# An antibody Fv against the iron-sulfur cluster assembly protein CyaY

The target is CyaY from Neisseria meningitidis serogroup C: MMTESEFIRASEALFEHIEDQIDENGWDFDCRFAGNVLTIEAGDGTQIIVNRHTPNQELWIAAKSGGYHFAEQNGKWLATRDSRDFYDVLNEALSAASGEAVEIAEL

The starting binder is an antibody Fv: VH: QVQLVQSGAEVKKPGASVKVSCKASGYTFTSYDINWMRQAPGQGLEWMGWISPYNGYTTYADKFQGRVTFTLDTSISTAYMELSRLRSDDTAVYYCARPGDPRFDRIFRYWGQGTLVTVSS VL: DVVMTQSPLSLPVTLGQPASISCRSSQSEVSEILAYQSHWYLQKPGQSPQLLIYLLSNRASGVPDRFSGSGSGTDFTLKISRVEAEDVGVYYCMQGALGPLTFGQGTKLEIK

Predicted complex (target, then binder):
């Protein structure tokens, strides 16, 4: 269990990493972070969001491919329902939205 | 056939606690989250949070943090919601609900019949 | 929190006539995914809610095709092409995109 400050720093580092990976690889997504919501928008307007929920220390993904929520365990973000890895879910959603293989590398 | 059957109505005084049960049948209990909602008389639905029977993880809506506890007894496929320090404005029908599709854990396909909790002095 | 605002709150309808219920979200920045992750429930008198429409426009199993859902931007609409007596109840929209999960205030549909 992280402190609130540790959670905020970890989640901000994660969001910056996602933006950097998208920029470095030239994938056609626009990223915006505001109000605890990272919005990743494909060229056709399809949106994927990662919502930071600080009181529960969770990250929530909403995408056309699914809706998931994640908690931190031993340095990894794992889906609360089935322990699926955050990057696997995110990359599946991004790949579906762009129609090409997208792989954000784990931090 | 998926069913969620809840415990019967309760009458409580302010300051007491209530524990509502939700017994699941017709499916693999550990495969789907159990969500809790409530509905005050003459009002709409309010989400209270969920519990994962896969690993016992709980998420509480901020409004209920510190007063609500979700628990499970997987041996009898039952989820529980306990609300403490009851107030008169906690009078409501309480519902458990389950998703229809594990990929979309926020689409509530199956609902319990509801449990009326009345808090009066 | 995302506020889901329904209109109208009370909807008297003559049997056999169409009905339309609107739901508007307070969140415009993510309106595309929020619309997609929106759902409609019907609570008939004395019953628990039942799922009608999920993921904006898909009918739940057993729901008649006179029910349809659509949306654009922050506005979502549930339409009933021809109201039947069994459609009486309170209709709720819900968004599942952002935590906490939030419902509209409800629209009470009645036969006049």
């Amino acid at each position: 269990m992280m402190t609130e400050s540790e959670f905020i720093r970890a989640s901000e580092a994660l969001f910056e990493h996602i933006e950097d990976q998208i920029d470095e690889n030239g994938w056609d997504f626009d990223c915006r972070f505001a109000g605890n919501v990272l919005t990743i928008e494909a060229g056709d307007g399809t949106q994927i969001i990662v919502n930071r929920h600080t009181p529960n220390q969770e990250l929530w993904i909403a995408a056309k491919s699914g809706g998931y929520h994640f908690a931190e365990q031993n340095g990894k973000w794992l889906a609360t329902r089935d322990s699926r890895d955050f990057y696997d879910v995110l990359n599946e959603a991004l790949s579906a939205a762009s129609g090409e293989a997208v792989e954000i590398a784990e931090l | 056939q998926v069913q969620l059957v809840q415990s019967g109505a309760e009458v409580k005084k302010p300051g007491a606690s209530v524990k509502v049960s939700c017994k699941a049948s017709g499916y693999t209990f550990t495969s789907y989250d159990i969500n809790w909602m409530r509905q005050a008389p003459g009002q709409g639905l309010e989400w209270m949070g969920w519990i994962s029977p896969y690993n016992g993880y709980t998420t509480y809506a901020d409004k209920f943090q510190g007063r609500v506890t979700f628990t499970l007894d997987t041996s009898i496929s039952t989820a529980y919601m306990e609300l403490s320090r009851l107030r008169s404005d906690d009078t409501a029908v309480y519902y458990c609900a389950r998703p229809g599709d594990p990929r979309f854990d926020r689409i509530f396909r199956y609902w319990g019949q509801g449990t009326l909790v009345t808090v009066s002095s | 929190d995302v506020v889901m605002t329904q209109s109208p709150l009370s909807l008297p309808v003559t049997l056999g006539q169409p009905a339309s219920i609107s739901c508007r979200s307070s969140q415009s920045e993510v309106s595309e995914i929020l619309a997609y992750q929106s759902h409609w429930y019907l609570q008939k008198p004395g019953q628990s809610p039942q799922l009608l429409i999920y993921l904006l426009s898909n009918r739940a199993s057993g729901v008649p095709d006179r029910f349809s859902g659509s949306g654009s931007g922050t506005d979502f609409t549930l339409k009933i092409s021809r109201v039947e007596a069994e459609d009486v109840g309170v209709y709720y929209c819900m968004q599942g995109a952002l935590g906490p999960l939030t419902f509209g205030q409800g629209t009470k549909l009645e036969i006049k």

Binder residues are marked HC (heavy chain) or LC (light chain), and unmarked residues belong to the target. Numbering is sequential along each chain. All structures and binding effects described here are computed estimates that await experimental confirmation.

The site covers a face of the target's β-sheet and its adjoining loops. In the starting design, the light chain lies over Val37, Thr39, Gln47 and Ile49 and reaches Lys64. The heavy chain spans Asn56, Glu58, His69 and the loop from Thr80 to Ser83. Both chains meet Trp60.

## 1. HC D33T and D105H

With HC D33T and D105H, predicted binding comes out far weaker than for the starting design, which remains the running best. In CDR-H3, HC Asp105 hydrogen-bonds to His69. The histidine instead bonds to the Gly67 backbone and lies against Gly67, Tyr68, His69 and Arg81. In CDR-H1, HC Thr33 rests on Arg81, which the aspartate only grazed. The added contacts may not repay the removal of negative charge near His69 and Arg81, although neither mutation is tested alone.

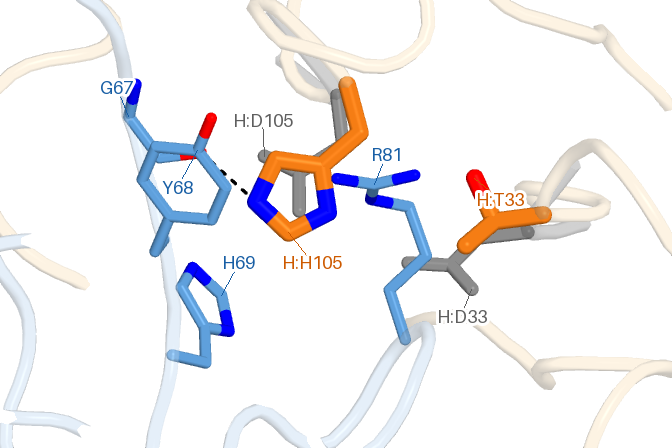
HC D105H and D33T, with old side chains in gray, new ones in orange, and target Gly67, Tyr68, His69 and Arg81 in blue. Each close-up shows one of several predicted models, with close polar atoms joined by dashes; the text counts only contacts that most of the models share.

## 2. HC Y54E and T59R, LC L98W

For HC Y54E and T59R with LC L98W, the computed verdict is a large loss. In the running best, HC Tyr54 lies along Arg81 to Ser83, HC Thr59 hydrogen-bonds to Glu58, and LC Leu98 of CDR-L3 covers Val37, Ile49 and Asn51. The variant cannot be placed reliably on the target, so its contacts offer no explanation.

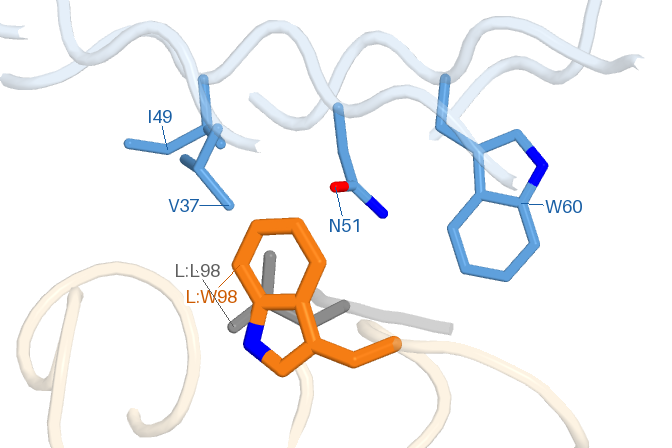
LC L98W beside target Val37, Ile49, Asn51 and Trp60.

## 3. HC Y57S and R106D, LC I33V

After HC Y57S and R106D and LC I33V, the binder is predicted to gain affinity, and this variant becomes the running best. Yet each mutated position loses contacts. HC Ser57 keeps only Thr80, and LC Val33 no longer reaches Ala63. HC Arg106 lay against Trp60 and Gly67 and bonded to the target backbone, whereas the aspartate has no stable partner.

The neighbouring HC Asp105, however, gains a salt bridge to Arg81. A more negative CDR-H3 may suit this basic residue, though the mutations cannot be credited separately.

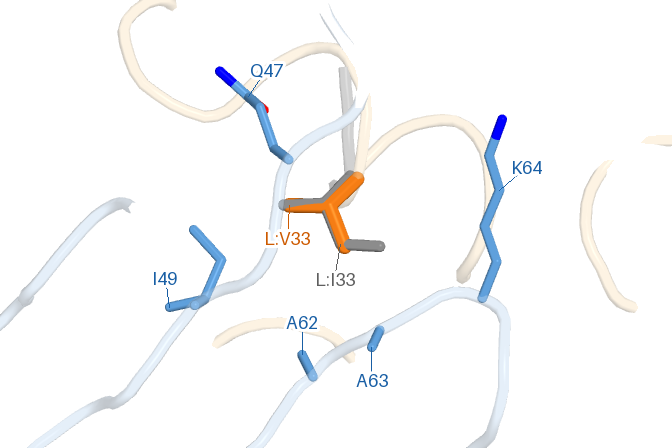
LC I33V beside target Gln47, Ile49, Ala62, Ala63 and Lys64.

## 4. HC D33Q, T58Y and R103T

Should HC D33Q, T58Y and R103T be made, recognition of the target is expected to deteriorate. In the running best, HC Asp33 now hydrogen-bonds to His69. The glutamine bonds to Thr80 instead, and HC Asp105 also loses its bond to His69. HC position 58 stays marginal to the interface, and HC Thr103 preserves the backbone pairing with Gly67. Disrupted bonding around His69 is therefore a plausible cause.

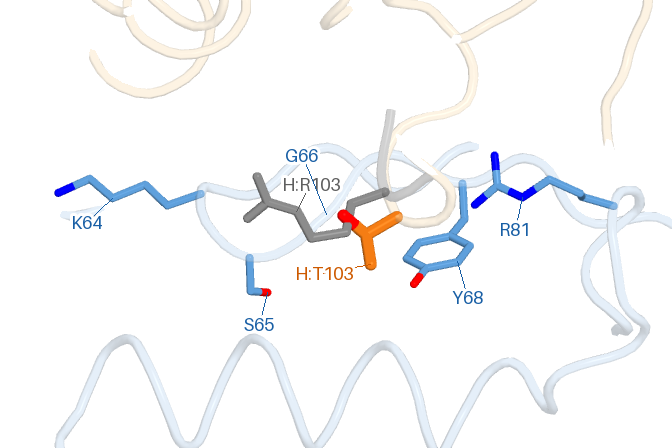
HC R103T near target Lys64, Ser65, Gly66, Tyr68 and Arg81.

## 5. HC T59Y, LC V33I

With HC T59Y and LC V33I, modelled binding comes out slightly stronger than for the running best, and both are carried forward. In CDR-H2, HC Tyr59 trades the threonine's hydrogen bond to Glu58 for one to His53, and its ring meets His53, Asn56 and Trp60. The restored LC Ile33, a carbon larger than valine, extends to Ala63 and Lys64. Either increase in packing could account for the small gain.

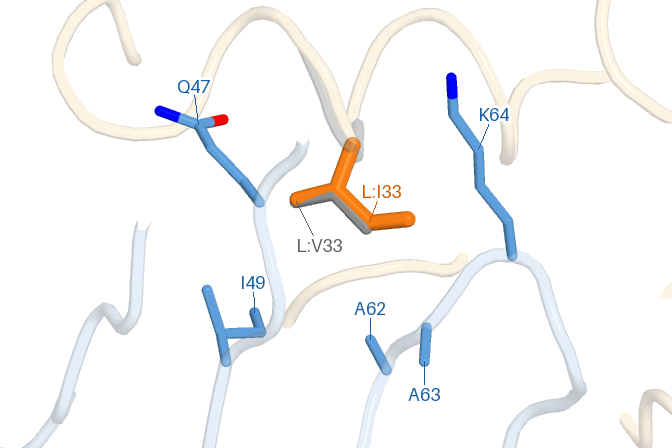
LC V33I beside target Gln47, Ile49, Ala62, Ala63 and Lys64.

## 6. HC S57Y and D105P

The predicted verdict on HC S57Y and D105P is a slight loss. HC Tyr57 adds contact with Ala71 and a hydrogen bond to Gln73. HC Pro105 touches only Gly67 and, lacking a carboxylate, forfeits both the His69 hydrogen bond and the Arg81 salt bridge. The tyrosine may partly offset the cost of the proline.

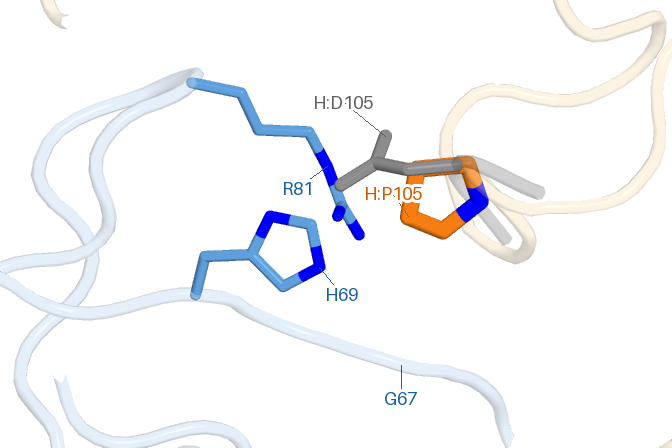
HC D105P beside target Gly67, His69 and Arg81.

## 7. HC N55S, S57Y and Y59T

After HC N55S, S57Y and Y59T, the binder shows a computed gain in affinity over the running best and replaces it. HC Ser55 keeps the asparagine's contact with Thr80 and adds a hydrogen bond to its backbone. HC Tyr57 spreads across Glu58, Ala71 and Thr80 and bonds to the Asn56 backbone. HC Thr59 gives up His53 and Trp60 but recovers its bond to Glu58, while framework HC Gln65 gains one to Asn56.

Together these changes suggest that CDR-H2 fits well with a ring at HC position 57 between small hydroxyl side chains.

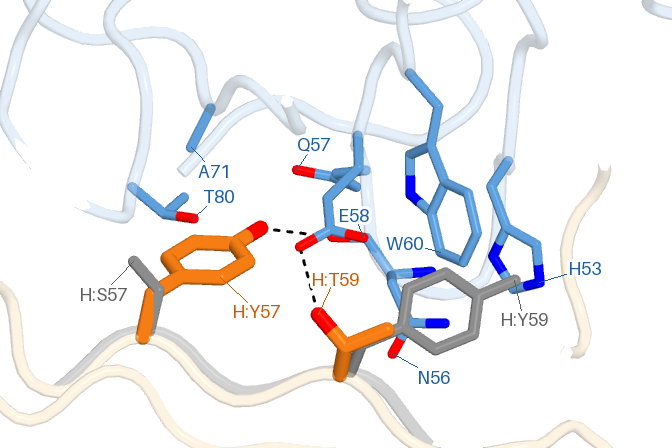
HC Y59T and S57Y near target His53, Asn56, Glu58, Trp60, Ala71 and Thr80.

## 8. HC D106Y, LC V30F and G99P

Should HC D106Y be combined with LC V30F and G99P, predicted recognition deteriorates. HC Tyr106 reaches Trp60 and His69, where the aspartate made no lasting contact, but HC Trp47 and HC Trp50 both lose Trp60. LC Phe30 exchanges Thr39 for Val37. LC Pro99, which has no backbone NH, meets Trp60 and loses the glycine's backbone bond to Asn51. The added bulk may displace existing contacts more than it reinforces them.

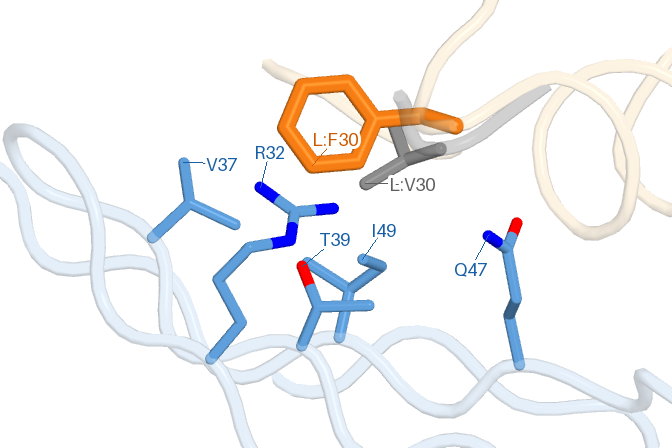
LC V30F beside target Arg32, Val37, Thr39, Gln47 and Ile49.

## 9. HC D33H, LC V30N and A97W

With HC D33H and LC V30N and A97W, predicted binding comes out far weaker than for the running best. HC His33 engages Thr80 and Arg81 in place of His69. Polar LC Asn30 loses the valine's hold on Thr39 and Ile49, although LC Trp97 now covers Ile49, which the alanine scarcely reached. HC Trp47 and HC Trp50 again leave Trp60. The loss may thus reflect damage on both sides of the interface.

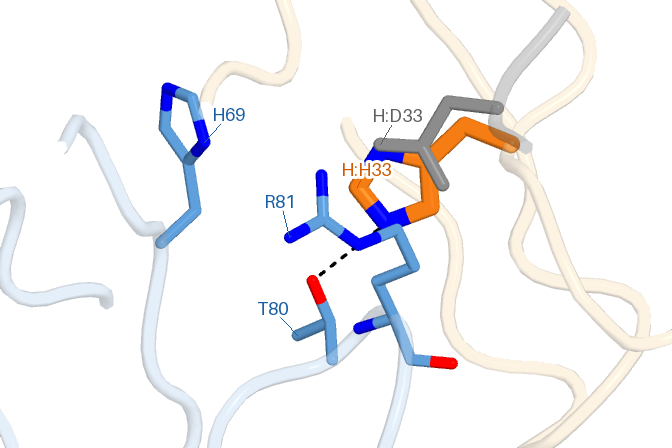
HC D33H beside target His69, Thr80 and Arg81.

## 10. LC E29S and L101I

For LC E29S and L101I, the computed verdict is roughly neutral, and the running best is retained. LC Glu29 binds Gln47 through its backbone, which serine also does while adding a backbone bond to Arg32. LC Ile101 largely withdraws from Trp60, against which the leucine rested. Either these side chains matter little or their effects cancel.

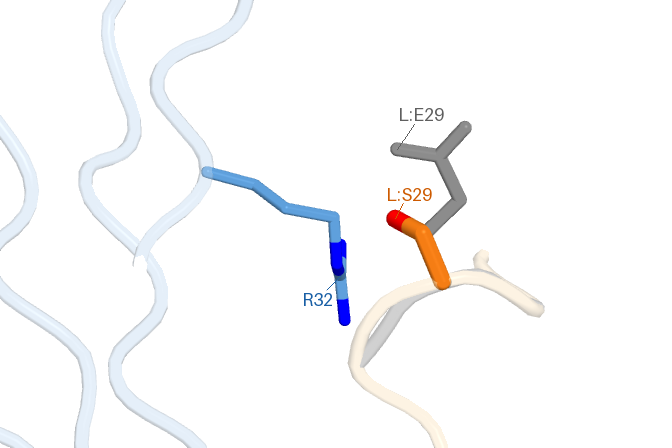
LC E29S beside target Arg32.

## 11. HC D106Y, LC V30F

After HC D106Y and LC V30F, the binder is expected to lose affinity relative to the running best. As in variant 8, HC Tyr106 engages Trp60 and His69, LC Phe30 shifts from Thr39 to Val37, and HC Trp47 and HC Trp50 part from Trp60. Because LC Gly99 is retained here, the proline is not needed for a loss. Crowding at Trp60 is a reasonable explanation, but the two aromatic mutations remain unseparated.

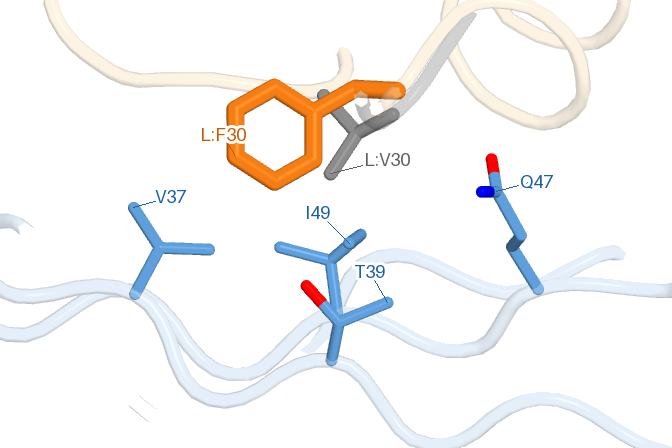
LC V30F beside target Val37, Thr39, Gln47 and Ile49.

## 12. HC S52N and P102Q, LC V30L

Should HC S52N and P102Q and LC V30L be made, recognition is predicted to deteriorate sharply. HC Asn52 replaces the serine's packing against Thr80 with hydrogen bonds to the Thr80 and Arg81 backbone. HC Gln102 keeps the backbone bond to Arg81, and LC Leu30 still covers Thr39 and Ile49.

Elsewhere, HC Tyr54 slips off Arg81 and Asp82, and HC Trp47 off Trp60. Losing proline may also loosen CDR-H3, but the contacts do not fully explain so large a loss.

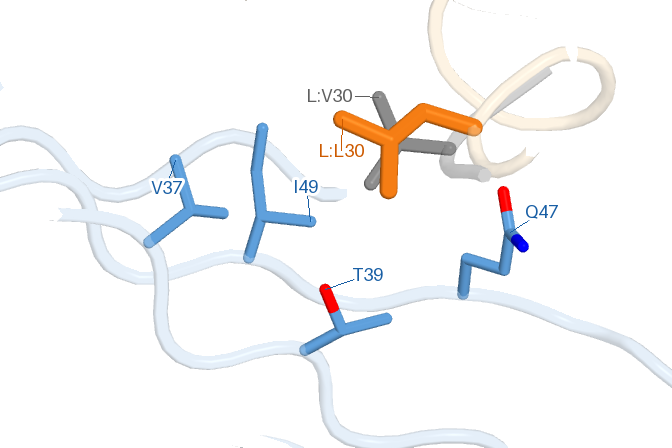
LC V30L beside target Val37, Thr39, Gln47 and Ile49.

## 13. HC Y57S and F104S

With HC Y57S and F104S, modelled binding comes out far weaker than for the running best. HC Ser57 keeps Thr80 but loses Asn56, Glu58 and Ala71. HC Phe104 lay over Gly66 and Gly67, where the absence of side chains lets a ring approach the backbone, and serine hardly reaches the target. HC Arg103 also comes close to the like-charged Arg84.

Since HC Y57S was part of the gain in variant 3, suspicion falls on HC F104S or on removing both rings together.

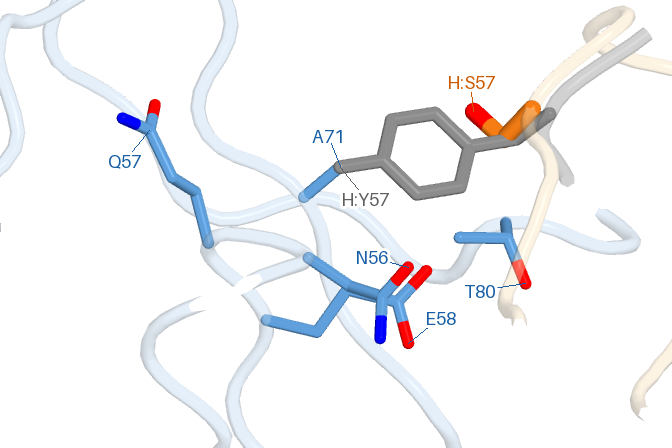
HC Y57S near target Asn56, Gln57, Glu58, Ala71 and Thr80.

## 14. HC Y54H, Y57N and T59L

The predicted verdict on HC Y54H, Y57N and T59L is a loss. HC His54 preserves most of the tyrosine's contacts, but HC Asn57 retains only Thr80. HC Leu59 adds packing against His53 and Trp60 yet cannot hydrogen-bond to Glu58. Framework HC Tyr60 and HC Gln65 also lose their bonds to Asn56, suggesting that extra nonpolar contact does not replace the polar network around Asn56 and Glu58.

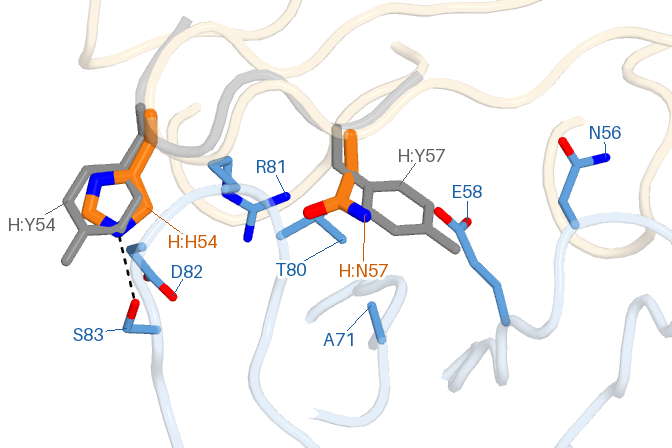
HC Y54H and Y57N near target Asn56, Glu58, Ala71 and Thr80 to Ser83.

## 15. HC Y54H and Y57L, LC E32Q

After HC Y54H and Y57L and LC E32Q, the binder shows a computed loss in affinity relative to the running best. HC His54 again keeps the bond to Ser83 without packing against it, and HC Leu57 touches only Thr80. In CDR-L1, LC Gln32 maintains the glutamate's contacts with Thr46 and Gln47 but, being neutral, loses the salt bridge to Lys64. The missing charge and the reduced reach of CDR-H2 may both contribute.

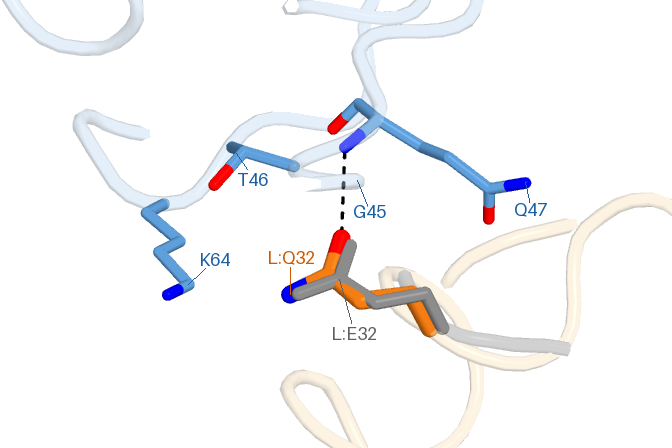
LC E32Q beside target Gly45, Thr46, Gln47 and Lys64.

## The final design and what the target favors

The best design overall is variant 7: VH: QVQLVQSGAEVKKPGASVKVSCKASGYTFTSYDINWMRQAPGQGLEWMGWISPYSGYTTYADKFQGRVTFTLDTSISTAYMELSRLRSDDTAVYYCARPGDPRFDDIFRYWGQGTLVTVSS VL: DVVMTQSPLSLPVTLGQPASISCRSSQSEVSEILAYQSHWYLQKPGQSPQLLIYLLSNRASGVPDRFSGSGSGTDFTLKISRVEAEDVGVYYCMQGALGPLTFGQGTKLEIK

It is predicted to bind far better than the starting design, with a confidently modelled interface. The other accepted mutations were later reversed, so it differs from the start only by HC N55S and R106D.

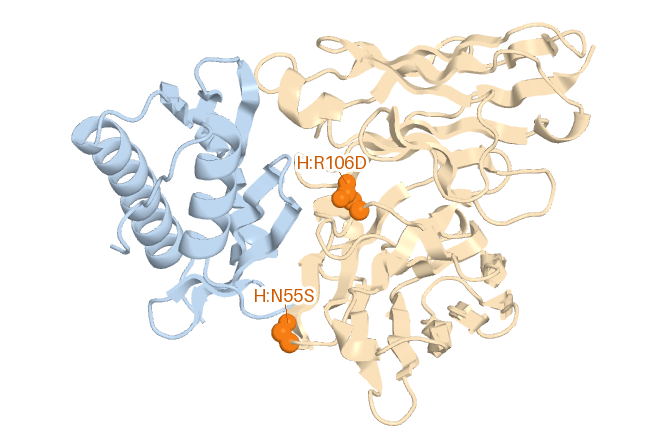
The whole final complex, with the target in pale blue, the binder in pale orange, and the HC N55S and R106D side chains as orange spheres.

Because every variant combines mutations, preferences at single positions remain inferences. In the heavy chain, the predictions favor aspartates at HC 33 and 105 to hold His69, with the latter also pairing with Arg81. They favor aspartate over arginine or tyrosine at HC 106, even though it makes no stable contact. Aromatic rings supply much of the packing: HC Trp47 and HC Trp50 on Trp60, HC Tyr54 along Arg81 to Ser83, HC Tyr57 across Glu58, Ala71 and Thr80, and HC Phe104 over Gly66 and Gly67. Small hydroxyl side chains at HC 55 and 59 bond to Thr80 and Glu58.

In the light chain, the predictions favor the aliphatic LC Val30, LC Ile33 and LC Leu98 around Ile49, and an acid at LC 32 opposite Lys64. LC 29 and 101 appear more tolerant. The predictions disfavor combinations that remove the acids near His69, replace LC Val30 with a larger or polar residue, strip the rings from HC 57 and 104 together, or add bulk that draws the heavy-chain tryptophans away from Trp60.